# Swapping side chains on a nanobody against a bacterial regulator

An arginine on a loop is the landmark of this site, offering both a positive charge and a long carbon stem to lean against. It belongs to the target, a putative transcriptional regulator with C-terminal CBS domains from Alphaproteobacteria. The sequence here may be just one domain of it.

Target: MDMRKLVGRNARKIREKAGLTQEQLAEISGFSQQYISGLEKGRRNPTIVTLYELASALRVNHVELVRPDEQD

Starting nanobody: EVQLVESGGGLVQPGGSLTLSCAASGFTFSEDNMAWYRQAPGKKRELVAGIFVLGLIKYADSVKGRFTISRDNAKNSVYLQMNSLRAEDTAVYYCAAWVLLDRRTGVIRIYWGQGTLVTVSS

Numbering is sequential along each chain and follows no antibody scheme. The structures and binding effects below, however plausible, are computed and not measured.

At the start, all three binder loops (CDR1, CDR2 and CDR3) approach that arginine, R59. CDR2 also lies along the target helix bearing Y52, E53 and S56, while CDR3 reaches target A18 and I28, and the framework meets target E27. Each step makes one or more swaps in the running best and is compared with it.

Step 1. What does V107A do in CDR3? Result: predicted binding is improved, and this becomes the running best. Valine and alanine both only graze target K17 and A18, so the contacts do not explain the gain.

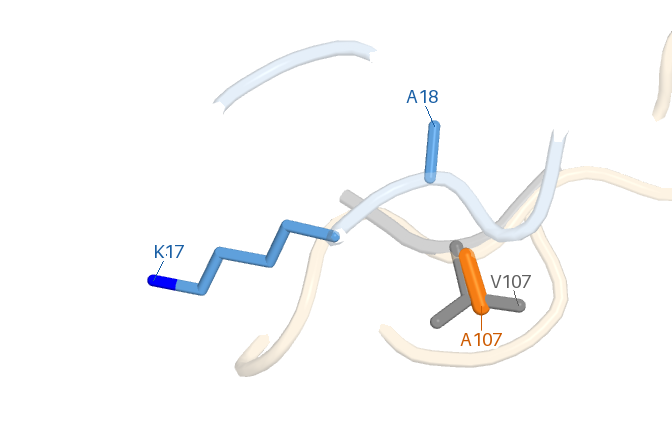
V107A beside target K17 and A18, with the old side chain gray, the new one orange and target residues blue. The close-ups each come from a single predicted structure, whose polar contacts are dashed; the text follows the consensus of the predictions, so the two can differ.

Step 2. What happens with D32S in CDR1 plus G55R and L56Y in CDR2? Result: predicted binding is far weaker, and the swaps are dropped. Beforehand, binder D32 forms a salt bridge with target R59, G55 skims target Y52, and L56 rests on target Y52, E53 and S56. The variant cannot be placed reliably, and no single swap can be blamed.

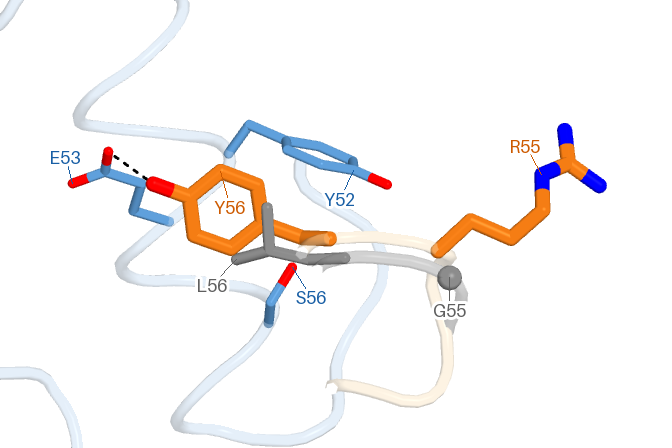
L56Y and G55R with target Y52, E53 and S56.

Step 3. How does L54S in CDR2 fare alongside A107V and I108L in CDR3? Result: predicted binding is stronger, and all three carry forward, including the return to V107. Binder position 54 trades packing against target R59 and V60 for hydrogen bonds to Y52 and S56 and packing against Y52. Binder L108 keeps isoleucine's contacts with target A18 and R59 and adds L58. Either change may help, despite binder R103 coming near the similarly charged target R59.

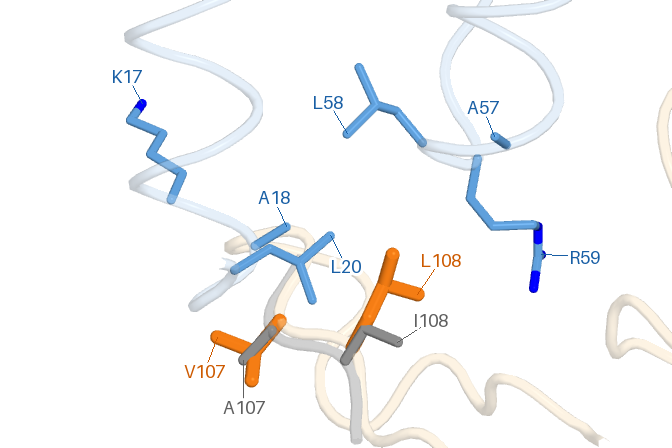
I108L and A107V with target K17, A18, L20, A57, L58 and R59.

Step 4. Does a negative charge in CDR3, V107E, matter? Result: predicted binding is essentially unchanged, so valine stays. Glutamate could in principle pair with target K17, but like valine it only brushes K17 and A18.

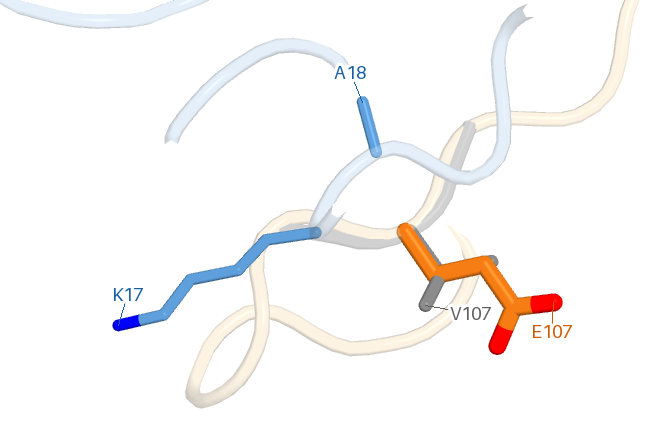
V107E beside target K17 and A18.

Step 5. What if S54G removes a CDR2 side chain? Result: predicted binding is reduced, and serine is kept. The hydrogen bonds to target Y52 and S56 disappear, and binder L56 loses its packing against S56. The serine hydroxyl probably helps seat this loop on the helix.

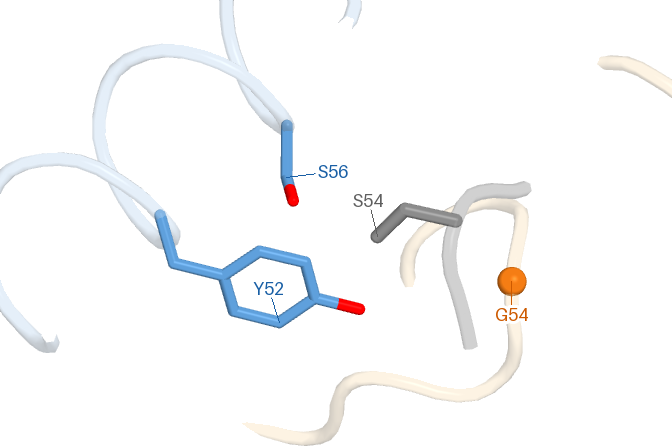
S54G with target Y52 and S56.

Step 6. What does G55A do next door? Result: predicted binding is weaker, so glycine remains. Glycine's light touch on target Y52 gives way to no lasting contact. Binder S54 also loses a hydrogen bond to Y52, and binder F52 no longer rests on target A57, suggesting that even a methyl group disturbs the loop.

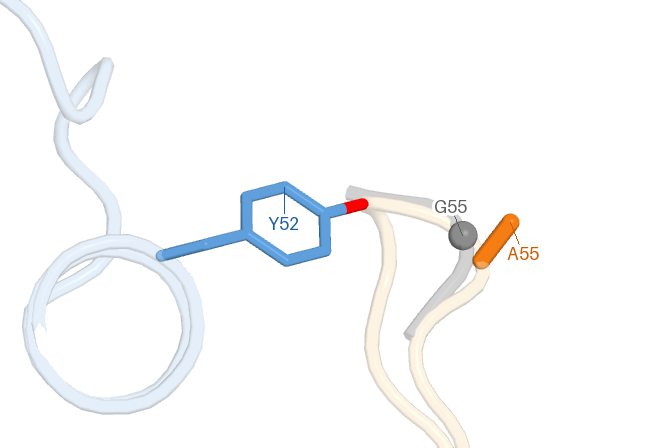
G55A beside target Y52.

Step 7. And a branched side chain there, G55V? Result: predicted binding is much weaker, and the swap is discarded. No dependable bound arrangement emerges. Since glycine hardly contacts target Y52, its value probably lies in its small size or its backbone freedom.

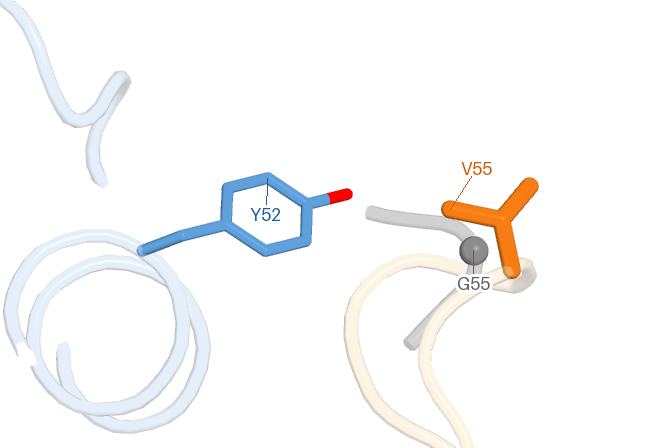
G55V beside target Y52.

Step 8. How does an aromatic ring, L56F, sit in CDR2? Result: leucine stays, because predicted binding is reduced. Phenylalanine still lies against target Y52 and E53 but loses S56. Binder S54 gives up a hydrogen bond to Y52, and binder K58 its packing against E53. The rigid ring seems to fit this helix less well than leucine.

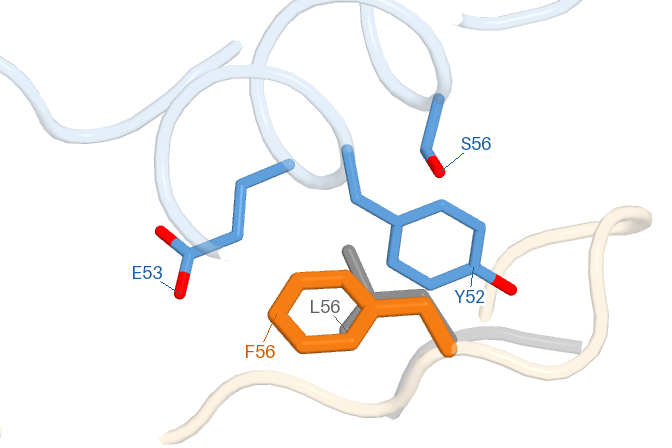
L56F with target Y52, E53 and S56.

Step 9. What about N33T, K58H and G106V, one in each loop? Result: predicted binding is sharply reduced, and none is kept. In the running best, binder N33 hydrogen-bonds to the backbone of target S56. Binder K58 bonds to the backbone of target S29 and forms a salt bridge with E53, while binder G106 grazes target K17 and A18. Shorter side chains at 33 and 58 might miss their partners, but the variant has no trustworthy placement and the effects cannot be separated.

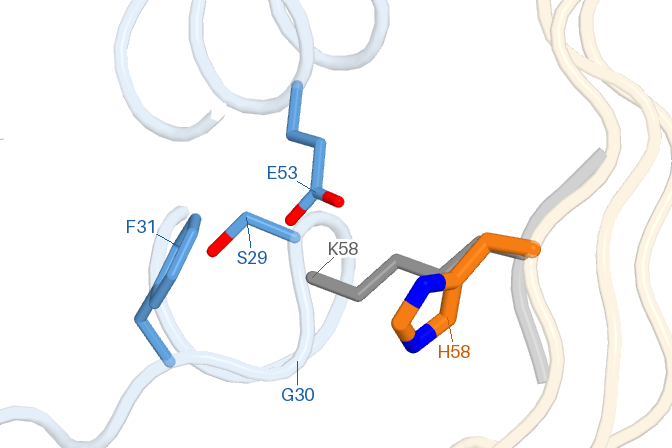
K58H, overlaid on the earlier design's pose, with target S29, G30, F31 and E53.

Step 10. What follows from L108K in CDR3? Result: predicted binding is far weaker, so leucine remains. Leucine shares a backbone hydrogen bond with target A18 and nestles against A18, L58 and R59, whereas the lysine variant finds no convincing position. A positive charge is probably unwelcome on a greasy patch beside an arginine.

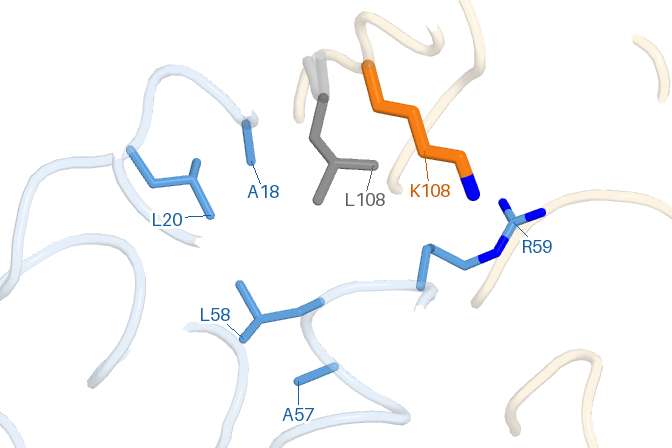
L108K, overlaid on the earlier design's pose, with target A18, L20, A57, L58 and R59.

Step 11. What if S54A removes only the hydroxyl from the CDR2 serine? Result: predicted binding is greatly reduced, and serine stays. Alanine cannot make the side-chain hydrogen bonds to target Y52 and S56, and the modelled complex becomes uncertain. The contacts do not explain why it fares worse than glycine, or why leucine is tolerated in earlier designs.

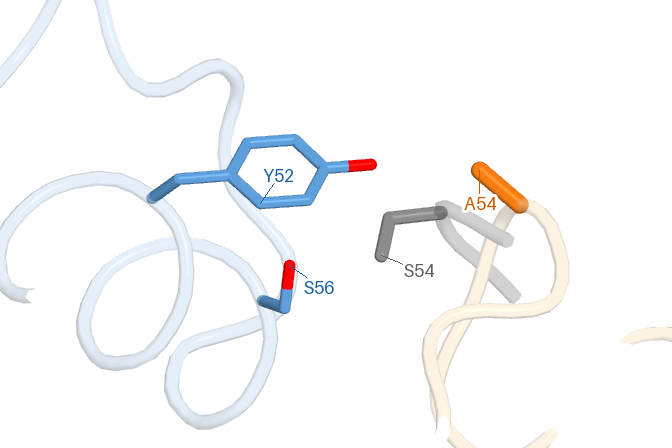
S54A with target Y52 and S56.

Step 12. How does CDR1 respond to losing a charge through D32N? Result: predicted binding is about the same, and aspartate is retained. The salt bridge to target R59 becomes a hydrogen bond, so a neutral polar partner of similar size appears sufficient.

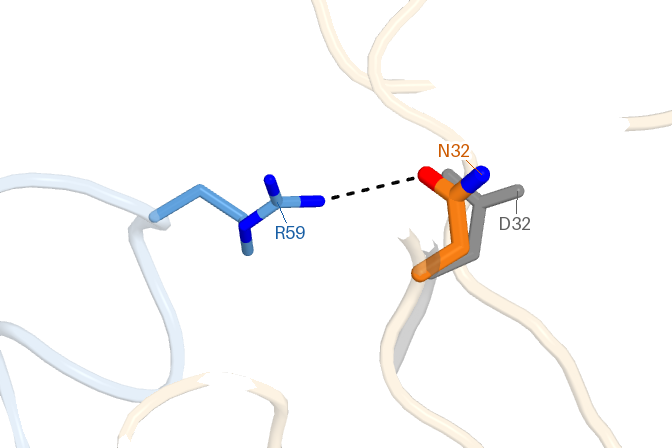
D32N beside target R59.

Step 13. Does T105N in CDR3 make a difference? Result: with predicted binding practically unchanged, the running best stands. Threonine skims target K17, and asparagine skims K17 and A18, as fits a position on the rim of the interface.

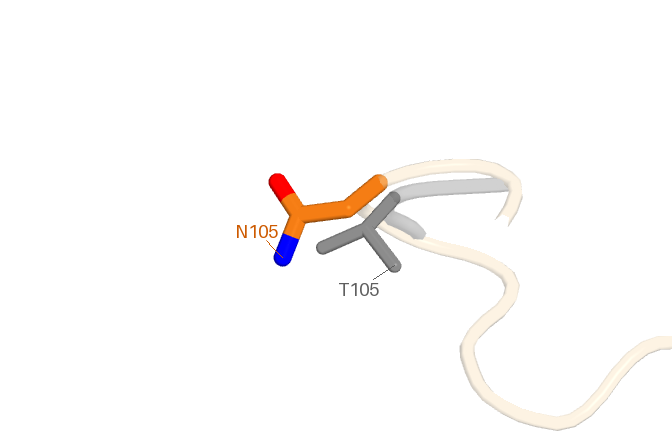
T105N, with no target residue close enough to be drawn.

Step 14. What comes of a smaller CDR3 side chain, W98I? Result: predicted binding is much stronger, giving a new running best. Isoleucine keeps tryptophan's packing against target I28 but gives up its hydrogen bond to the backbone of A57. Meanwhile, binder L108 gains contact with target L20. Less bulk may let CDR3 settle more snugly, outweighing the lost bond.

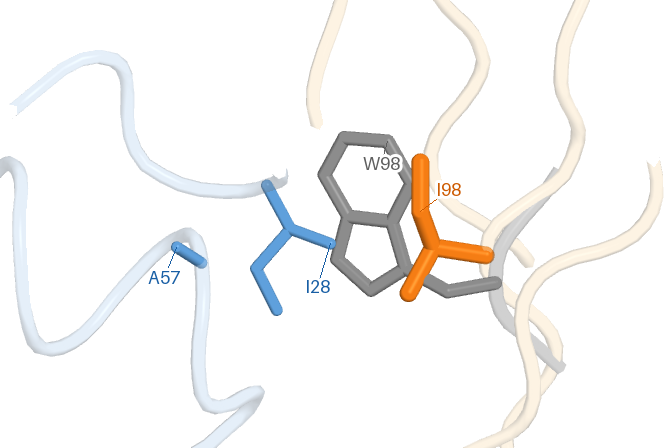
W98I with target I28 and A57.

Step 15. How does a large ring, D32W, fare in CDR1? Result: predicted binding is much weaker, and aspartate stays. The variant cannot be positioned with confidence. Asparagine is tolerated here, so tryptophan's bulk is a likelier cause than simply losing the salt bridge to target R59.

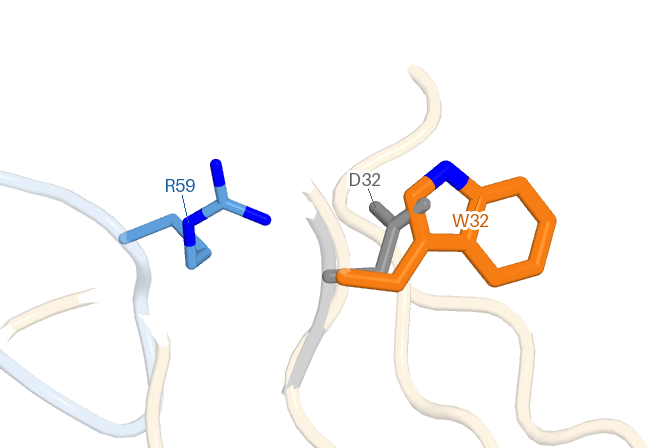
D32W, overlaid on the earlier design's pose, beside target R59.

Step 16. What does an added hydroxyl, F52Y, do in CDR2? Result: predicted binding is roughly unchanged, so phenylalanine is kept. Both rings rest on target S56 and A57, and the binder's tyrosine adds a hydrogen bond to the backbone of target I28. That bond may only repay the cost of taking the hydroxyl out of water.

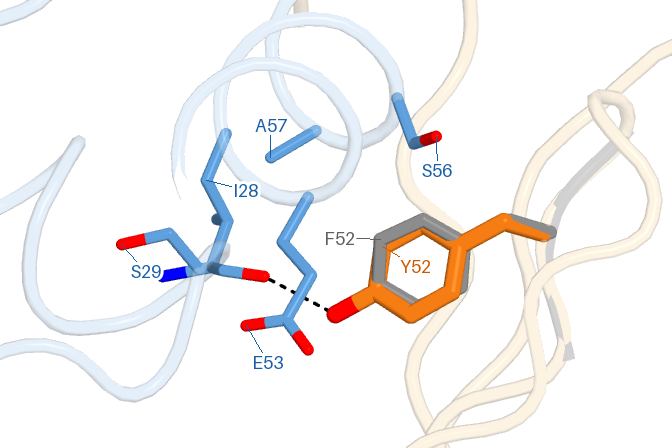
Binder swap F52Y with target I28, S29, E53, S56 and A57.

The overall best is the design from step 14. It differs from the start by L54S, W98I and I108L, its predicted binding is far stronger, and its interface is modelled with confidence.

Final nanobody: EVQLVESGGGLVQPGGSLTLSCAASGFTFSEDNMAWYRQAPGKKRELVAGIFVSGLIKYADSVKGRFTISRDNAKNSVYLQMNSLRAEDTAVYYCAAIVLLDRRTGVLRIYWGQGTLVTVSS

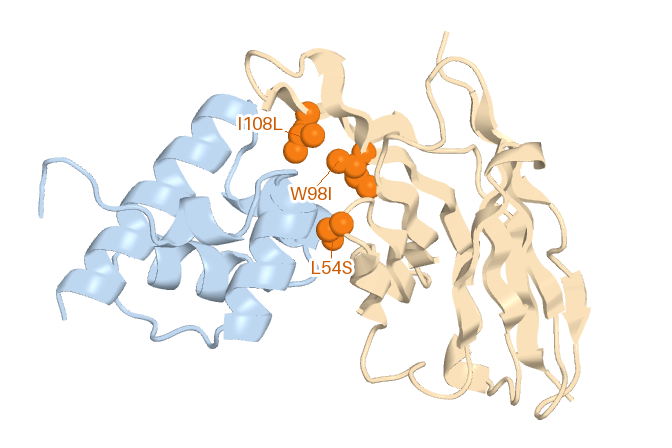
The whole final complex, with the target pale blue, the binder pale orange and side chains that differ from the start as orange spheres.

So what does this target want? Along its Y52 to A57 helix, the predictions favor a closely fitted CDR2, with a hydrogen-bonding serine at binder position 54, glycine at 55, leucine at 56 and either phenylalanine or tyrosine at 52. In CDR3 they favor aliphatic side chains, with I98 against target I28 and L108 among target A18, L20, L58 and R59. Target R59 suits a small polar partner at binder position 32, charged or neutral.

The favored design also keeps binder N33 and K58, which are varied only as part of a group. Framework residues Y37, R45 and W112 surround target E27, though no step tests them. Binder positions 105 and 107 make little contact and appear more forgiving.

The predictions argue against alanine or glycine at binder position 54, added side chains at 55, aromatic bulk at 32, 56 or 98, and positive charge at 108. They favor good fit over extra hydrogen bonds for their own sake.